User: A phenylalanine on a loop stands out in this site on a DUF1934 domain-containing protein from Oscillospiraceae.

The target is: MEKQVFINIEGSHSGPEDSYSSQTNTQGVLRLLENGYELSYEEPDDELKGCVTTLLIEDGGLVTMTRDGAYTTQMVMERGQRHVCHYATPFGDMLLGIFAKKVESSVTEDGGELLLHYTIDVNADLASSNELKITVSGQ

The starting nanobody is: EVQLVESGGGLVQAGGSLRLSCAASGSTRGKYLYGWYRQAPGKQRVVVASIMVDLPPDYSNSVKGRFTISRDNAKNTVYLQMNSLKPEDTAVYYCWLFTHNLAAYWGQGTQVTVSS

Structure prediction before any mutation:
């Protein structure tokens, strides 16, 4: 079962010298799976034009973010765990460590909210803190 | 869009110092993960140093203790201070950045030549 949905994406990161927030509205597809949900959307940012981001939201609290296009990756987010992902860009590839502090979902076939709070590192020692809040709404 | 402009390269004697600069345009932003790569003639590009917003920098083993990456947020500029230069450091040095949404940009590079 598959629905067209409206998606609001709020991204933020903050630190002593720098903070950033964004809010973006787009549309995508919400698909019901046996053990969770799949949310797919074309990246609205010009910097990622042509990329499709897919979020696999599993009932057990695992969220996998896949990006396909000029930027390609599969990022696994699991609360309290660090996962390594290979991030391919038009300019070269990187290995990133992803540590999820929060993975919280109220998403159902009628919509809901996904909150991801995670850190990204390039060397296992240090990481930037990021928060992504995704709100899905239907008709 | 973001443009990166490197400067500060040149010819220097072994044991000398250079300071590279990388100025980023387009400060609409979330530009927060910067780094430097270098590419010697006939070789592959290798990571030299990286710095994230509000975090200590990281370095490849070949430059630890000799190179220092730093950031000036007011000028939207990243620097690479290169001390105790060796002929093996001869390369084109490129700066790069990731934005908060993980888009990537690279500059055109600046030549560093270290003579014996």
């Amino acid at each position: 079962m598959e629905k067209q949905v409206f998606i609001n994406i709020e991204g933020s990161h903050s630190g002593p010298e720098d903070s950033y927030s964004s809010q973006t509205n787009t549309q995508g597809v919400l698909r019901l799976l046996e053990n969770g949900y799949e949310l797919s959307y074309e990246e609205p940012d010009d910097e990622l034009k042509g990329c499709v981001t897919t979020l696999l939201i599993e009932d057990g609290g695992l969220v996998t973010m896949t990006r396909d296009g000029a930027y390609t990756t599969q990022m696994v987010m699991e609360r309290g765990q660090r996962h390594v992902c290979h991030y391919a860009t038009p300019f070269g590839d990187m290995l990133l460590g992803i540590f999820a502090k929060k993975v919280e979902s109220s998403v159902t076939e009628d919509g809901g909210e996904l909150l991801l709070h995670y850190t990204i590192d390039v060397n296992a020692d240090l990481a930037s803190s990021n928060e992504l809040k995704i709100t899905v709404s239907g008709q | 869009e973001v443009q990166l402009v490197e400067s500060g390269g040149g010819l220097v004697q072994a044991g000398g110092s250079l300071r590279l600069s990388c100025a980023a345009s387009g400060s609409t932003r979330g530009k927060y993960l910067y780094g430097w790569y270098r590419q010697a003639p006939g070789k592959q590009r290798v990571v030299v140093a990286s710095i994230m917003v509000d975090l200590p920098p990281d370095y490849s083993n070949s430059v630890k203790g000799r190179f220092t990456i730093s950031r000036d947020n007011a000028k939207n500029t990243v620097y690479l201070q290169m001390n105790s230069l060796k002929p093996e450091d001869t390369a084109v040095y490129y700066c790069w950045l990731f934005t908060h949404n993980l888009a990537a940009y690279w500059g055109q590079g600046t030549q560093v030549t270290v003579s014996s």

How should I read the comparisons?

Advisor: Every structure and outcome here is a model's prediction, and none comes from an experiment. Numbering is sequential along each chain, with no antibody scheme. All changes are in the binder, and each mutant is made from the running best.

User: Binder Arg29 grazes target Tyr20, while Asp54 hydrogen-bonds to the backbone of target Glu17, near its negative charge. How does R29K+D54R fare against the starting design?

Advisor: It is predicted to fare worse, so the start remains the running best. No reliable pose emerges, so contacts cannot explain the loss.

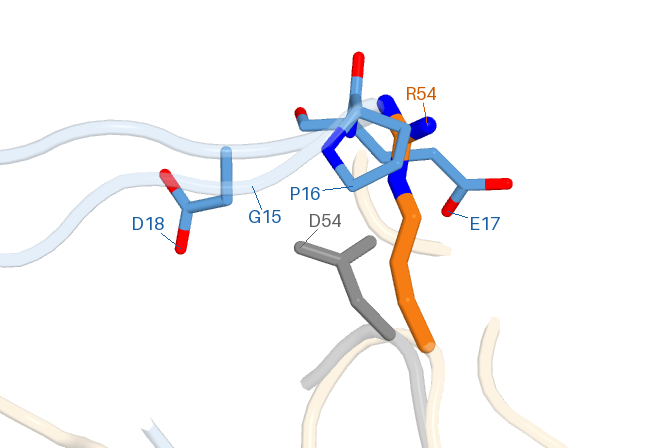
D54R laid onto the earlier pose, with the old side chain gray, the new one orange and target Gly15 to Asp18 blue. In every panel, a dashed line is a polar contact in that particular model; some don't hold up in repeat predictions, and the text doesn't count them.

User: Binder Pro56 rests on target Leu126, and Asp58 hydrogen-bonds to target Asn123. Does P56R+D58E leave affinity intact?

Advisor: Yes, predicted affinity is about the same, and the running best stays. Arg56 finds no lasting partner, but Glu58 takes over the contact with target Leu126, perhaps compensating.

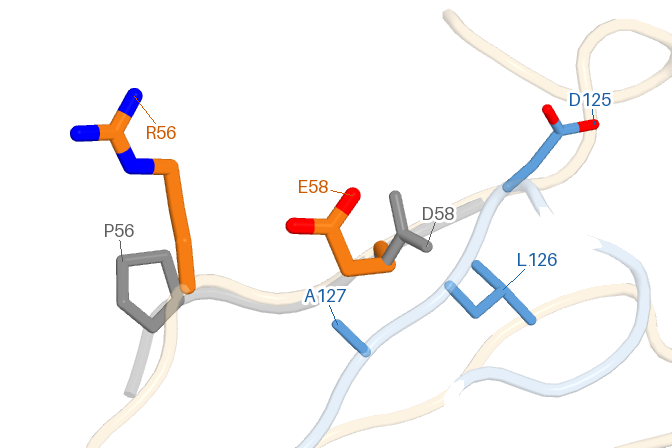
P56R+D58E near target Asp125, Leu126 and Ala127, with the old binder laid onto the new pose.

User: Binder Tyr32 in CDR1 lies against target His13 and Ser128, and Thr99 in CDR3 brushes target Glu47. Would Y32L+T99K bind less well?

Advisor: No, it is predicted to bind better, and both changes are kept. Lys99 forms a salt bridge with target Glu47, while Leu32 makes only light contacts. The charge pairing plausibly helps, though neither change is tested alone.

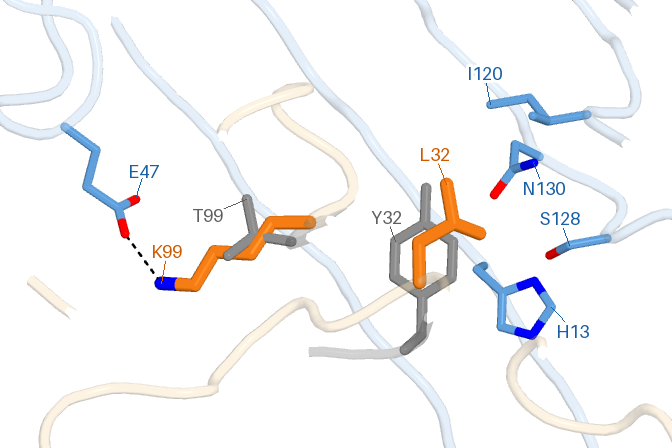
Y32L+T99K with target His13, Glu47, Ile120, Ser128 and Asn130.

User: Binder Met52 touches target Ile120, Asp121, Ala127 and Ser128. Asn101 hydrogen-bonds to target Asp45 and Glu47, and Ala103 meets target Glu47 and Leu48. Summarise the consequence of M52T+N101K+A103V.

Advisor: Predicted binding is essentially unaltered, so none is kept. Thr52 reaches only target Ala127, Lys101 forms a salt bridge with target Asp45, and Val103 keeps alanine's partners. The new charge pair may offset the lost packing.

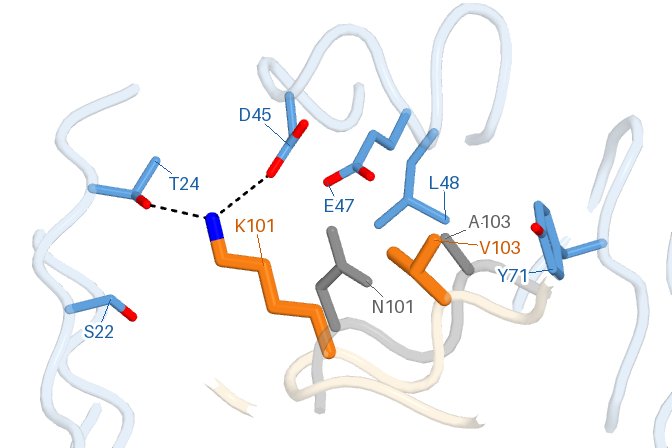
N101K+A103V near target Thr24, Asp45, Glu47 and Leu48.

User: Binder Gly30 skims target Tyr20, Val53 sits against target His13 and Asp18, and Tyr105 hydrogen-bonds to target Glu47. How does G30S+V53T+Y105I fare?

Advisor: It fares worse in the prediction and is dropped. Ser30 adds no contact, Thr53 loosens against valine's partners, and Ile105 touches target Glu47 without a hydroxyl to bond with it. Either loss could matter.

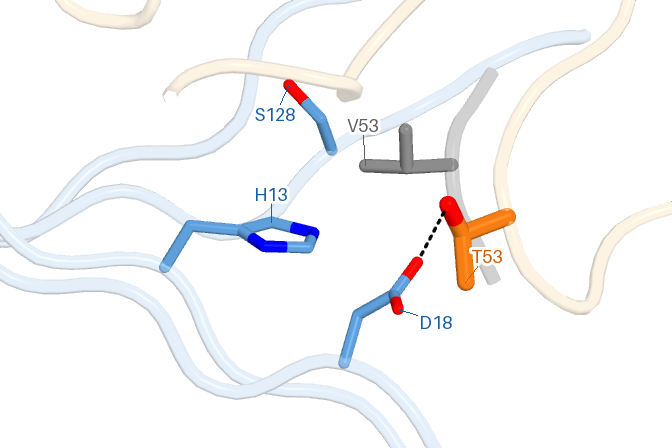
V53T with target His13, Asp18 and Ser128.

User: Binder Asp54 hydrogen-bonds to target His13 and the backbone of acidic Glu17 and Asp18. Phe98 contacts target Tyr87, Met94 and Leu96, while Ala104 touches target Thr89 and bonds through its backbone to target Tyr71. Does D54R+F98L+A104L leave affinity intact?

Advisor: Predicted affinity actually increases, making this the running best. The pose shifts: Arg54 only grazes target Pro16, Leu98 keeps target Tyr87 and Leu96, and both Leu104 and framework Tyr37 reach the target's loop phenylalanine, Phe91. Less charge repulsion and more hydrophobic packing may both contribute. D54R also appeared in a losing mutant, so its companions seem to matter.

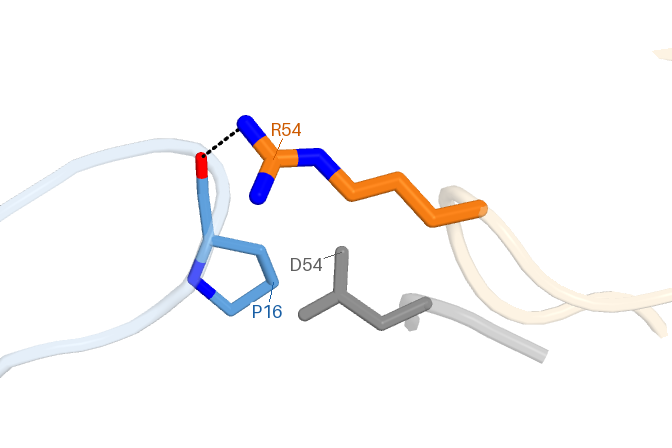
D54R near target Pro16, with the old binder laid onto the new pose.

User: Binder Thr28 lightly touches target Asp18, to which Gly30 bonds through its backbone. Val53 now rests on target Pro16 and Glu17. Would T28P+G30L+V53M bind less well?

Advisor: Yes, far less well by prediction, and it is discarded. Pro28 has no stable contact, and Met53 keeps valine's partners. Leu30 meets target His13, Ser14 and Tyr20 but loses the backbone bond. Proline's rigidity or leucine's bulk may distort CDR1.

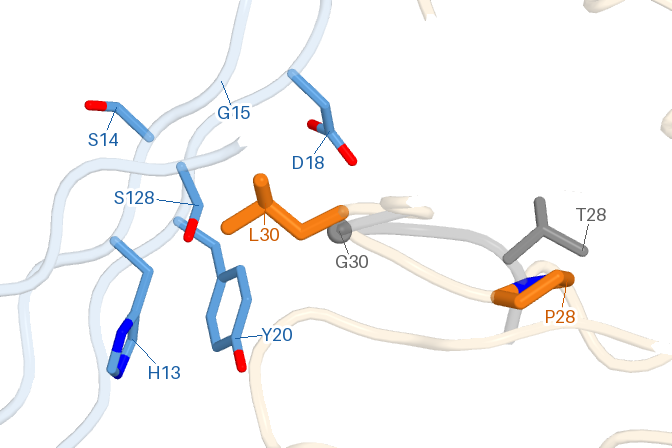
T28P+G30L near target His13, Ser14, Asp18 and Tyr20.

User: Binder Arg29 leans on target Tyr20. Asn101 hydrogen-bonds to target Asp45 and Glu47 and, through its backbone, to target Arg67. Summarise the consequence of R29P+N101S.

Advisor: Predicted binding is greatly reduced, so the running best stands. The mutant cannot be placed with confidence. Proline may strain CDR1, or serine may be too short for the acidic loop, but both are guesses.

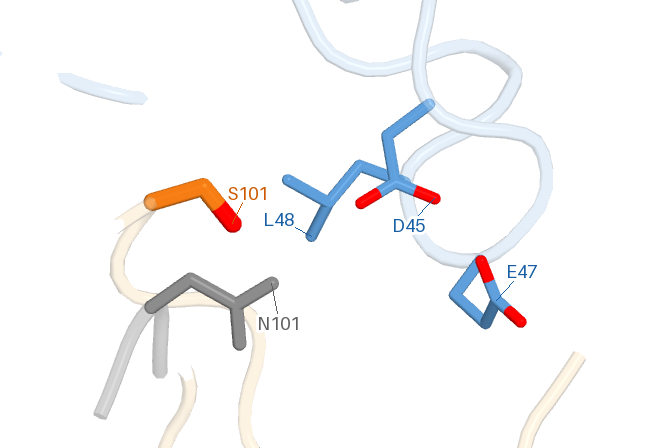
N101S with target Asp45, Glu47 and Leu48.

User: Binder Met52 touches target Val122, Asp125 and Ala127, Trp96 covers target Phe91 and Met94, and Leu102 meets target Thr73 and Tyr87. How does M52Y+W96M+L102V fare?

Advisor: It is predicted to fare worse and is not kept. Tyr52 bonds to the backbone of target Val122, and Val102 adds target Met75. However, Met96 loses target Phe91, as do binder Tyr37 and Val47, so uncovering that ring is a likely cost.

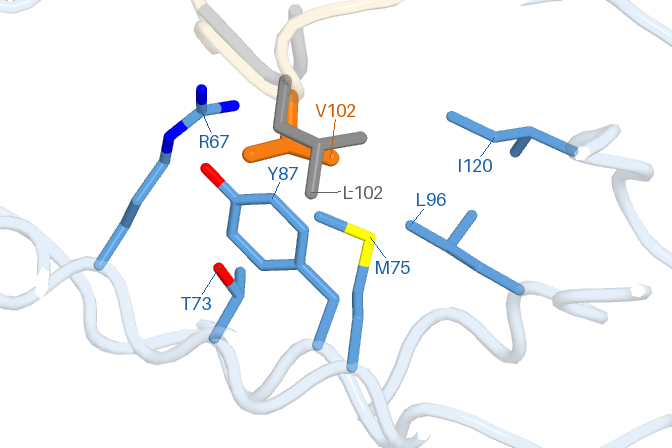
L102V near target Thr73, Met75 and Tyr87.

User: Binder Val53 contacts target Pro16 and Glu17, Leu98 sits on target Tyr87 and Leu96, and Tyr105 bonds to target Glu47. Does V53Y+L98R+Y105E leave affinity intact?

Advisor: No, predicted affinity drops sharply, and the mutant is set aside. Without a trustworthy pose, any reason is tentative: Arg98 would bring charge into a hydrophobic patch, and Glu105 could repel target Glu47.

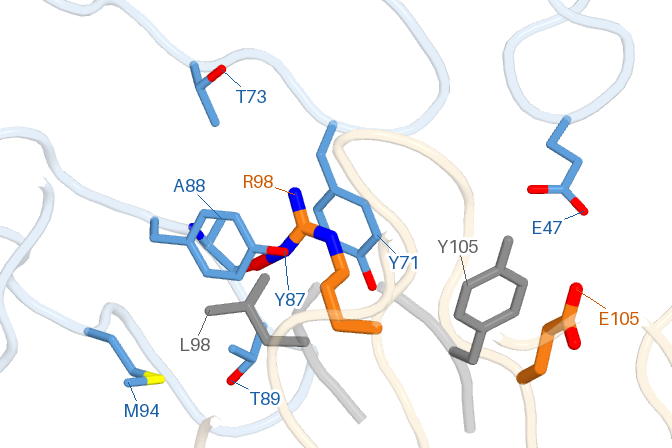
L98R+Y105E near target Glu47, Tyr87, Thr89 and Met94.

User: Binder Thr28 and Arg54 only brush target Asp18 and Pro16, respectively. Would T28I+R54S bind less well?

Advisor: Yes, it is expected to bind less well, so neither is kept. Ile28 has no persistent partner, and Ser54 settles against target Pro16. These contacts do not explain the decline.

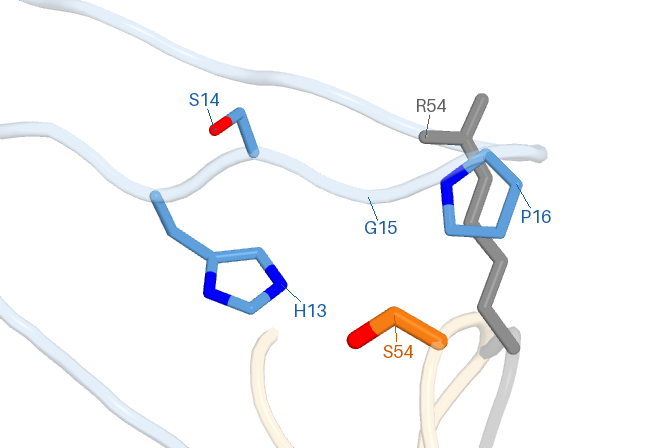
R54S near target His13 to Pro16, with the old binder laid onto the new pose.

User: Binder Trp96 lies on target Phe91 and Met94, and Lys99 pairs with target Glu47. Summarise the consequence of W96V+K99H.

Advisor: Computed binding is much reduced, and the running best holds. Val96 loses steady contact, while His99, probably uncharged, scarcely reaches target Glu47. Losing aromatic packing and a salt bridge together could account for so large a drop.

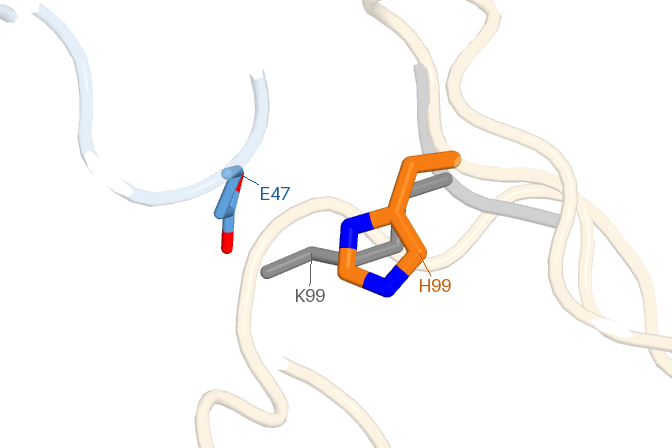
K99H with target Glu47.

User: With binder Arg54 grazing target Pro16, and Trp96 on target Phe91 and Met94, how does R54F+W96F fare?

Advisor: About equally in the prediction, so the running best stays. Phe54 rests on target Pro16, and Phe96 keeps both of tryptophan's partners. Alongside the methionine and valine mutants, this suggests that position 96 suits an aromatic ring.

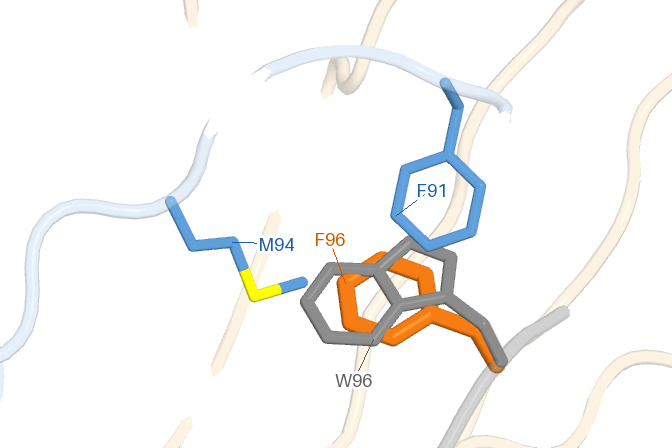
W96F with target Phe91 and Met94.

User: Binder Lys99 has its salt bridge to target Glu47, and Leu104 contacts target Thr89 and Phe91. Does K99R+L104V leave affinity intact?

Advisor: No, modelled affinity falls, and both are dropped. Arg99 keeps the bridge and adds a hydrogen bond to target Tyr20. Val104 trades target Thr89 for Tyr87 and a backbone bond to target Tyr71, while binder Leu98 loses target Leu96. Poorer hydrophobic fit may outweigh the new bonds.

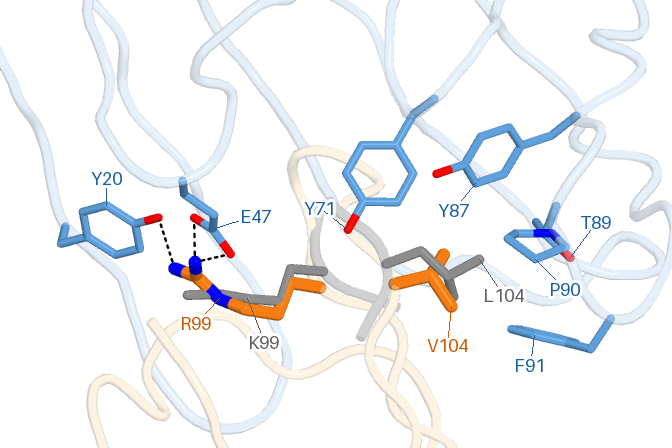
K99R+L104V near target Tyr20, Glu47, Tyr87, Thr89 and Phe91.

User: Binder Leu32 touches target Ile120, Ala127 and Ser128, and Leu98 touches target Tyr87 and Leu96. Would L32V+L98F bind less well?

Advisor: No, it is predicted to bind about as well, leaving the running best in place. Val32 retains only target Ala127, while Phe98 regains target Met94. The effects may cancel, or both may be small.

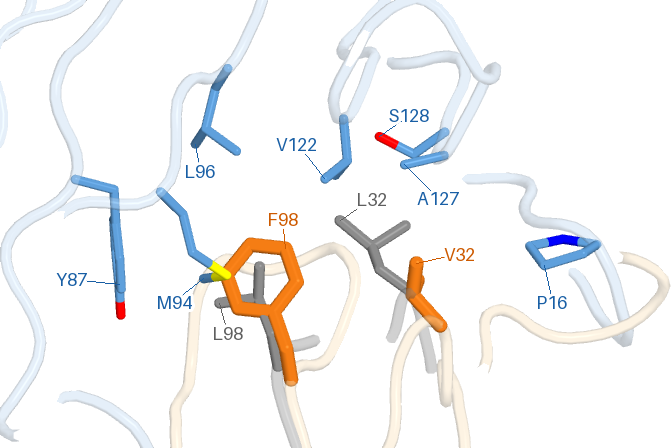
L32V+L98F near target Tyr87, Met94, Leu96 and Ala127.

User: Binder Gly30 bonds through its backbone to target Asp18, and Leu33 just reaches target Val122. Summarise the consequence of G30V+L33A.

Advisor: Predicted binding is enhanced, and both changes are kept. Val30 nestles against target His13, Ser14, Asp18 and Tyr20 while preserving the backbone bond that the Leu30 mutant lost. Ala33 sits against target Val122. Valine may fill empty space and alanine may allow a closer fit, but their shares cannot be separated.

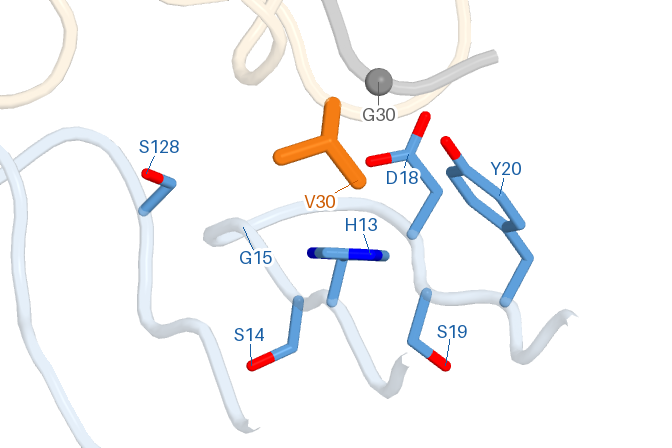
G30V near target His13, Ser14, Asp18 and Tyr20.

User: Which design is best overall?

Advisor: The one carrying G30V+Y32L+L33A+D54R+F98L+T99K+A104L. It is predicted to bind far better than the start, with a confidently modelled interface.

Its sequence is: EVQLVESGGGLVQAGGSLRLSCAASGSTRVKLAYGWYRQAPGKQRVVVASIMVRLPPDYSNSVKGRFTISRDNAKNTVYLQMNSLKPEDTAVYYCWLLKHNLALYWGQGTQVTVSS

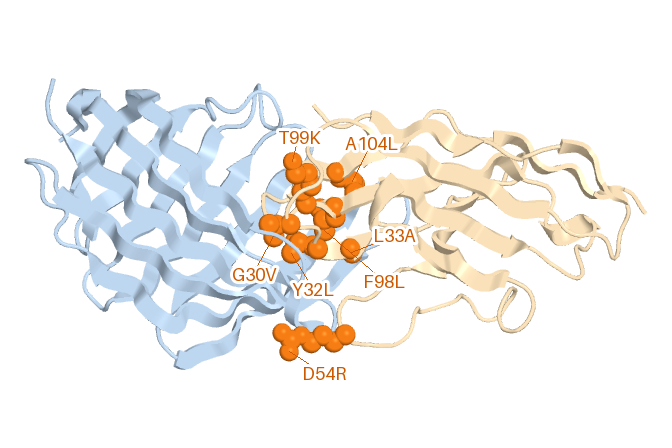
The final complex, with the target pale blue, the binder pale orange and side chains that differ from the start as orange spheres.

User: What does this target want from a binder?

Advisor: The predictions favor a CDR3 that serves both a hydrophobic patch and an acidic loop. Around target Tyr87, Phe91 and Met94, they favor an aromatic at binder position 96, leucine or phenylalanine at 98, and leucine at 102 and 104, with framework Tyr37 and Val47 alongside. At target Glu47, they favor binder Lys99 for charge, with Asn101 and Tyr105 as hydrogen-bond donors. In CDR1, they favor compact hydrophobic residues: Val30, Leu32 and Ala33.

They argue against prolines at binder positions 28 and 29, losing the ring at 96, charge at 98, and acids facing the target's acidic loops. Since every mutant combines changes, these individual preferences remain inferences.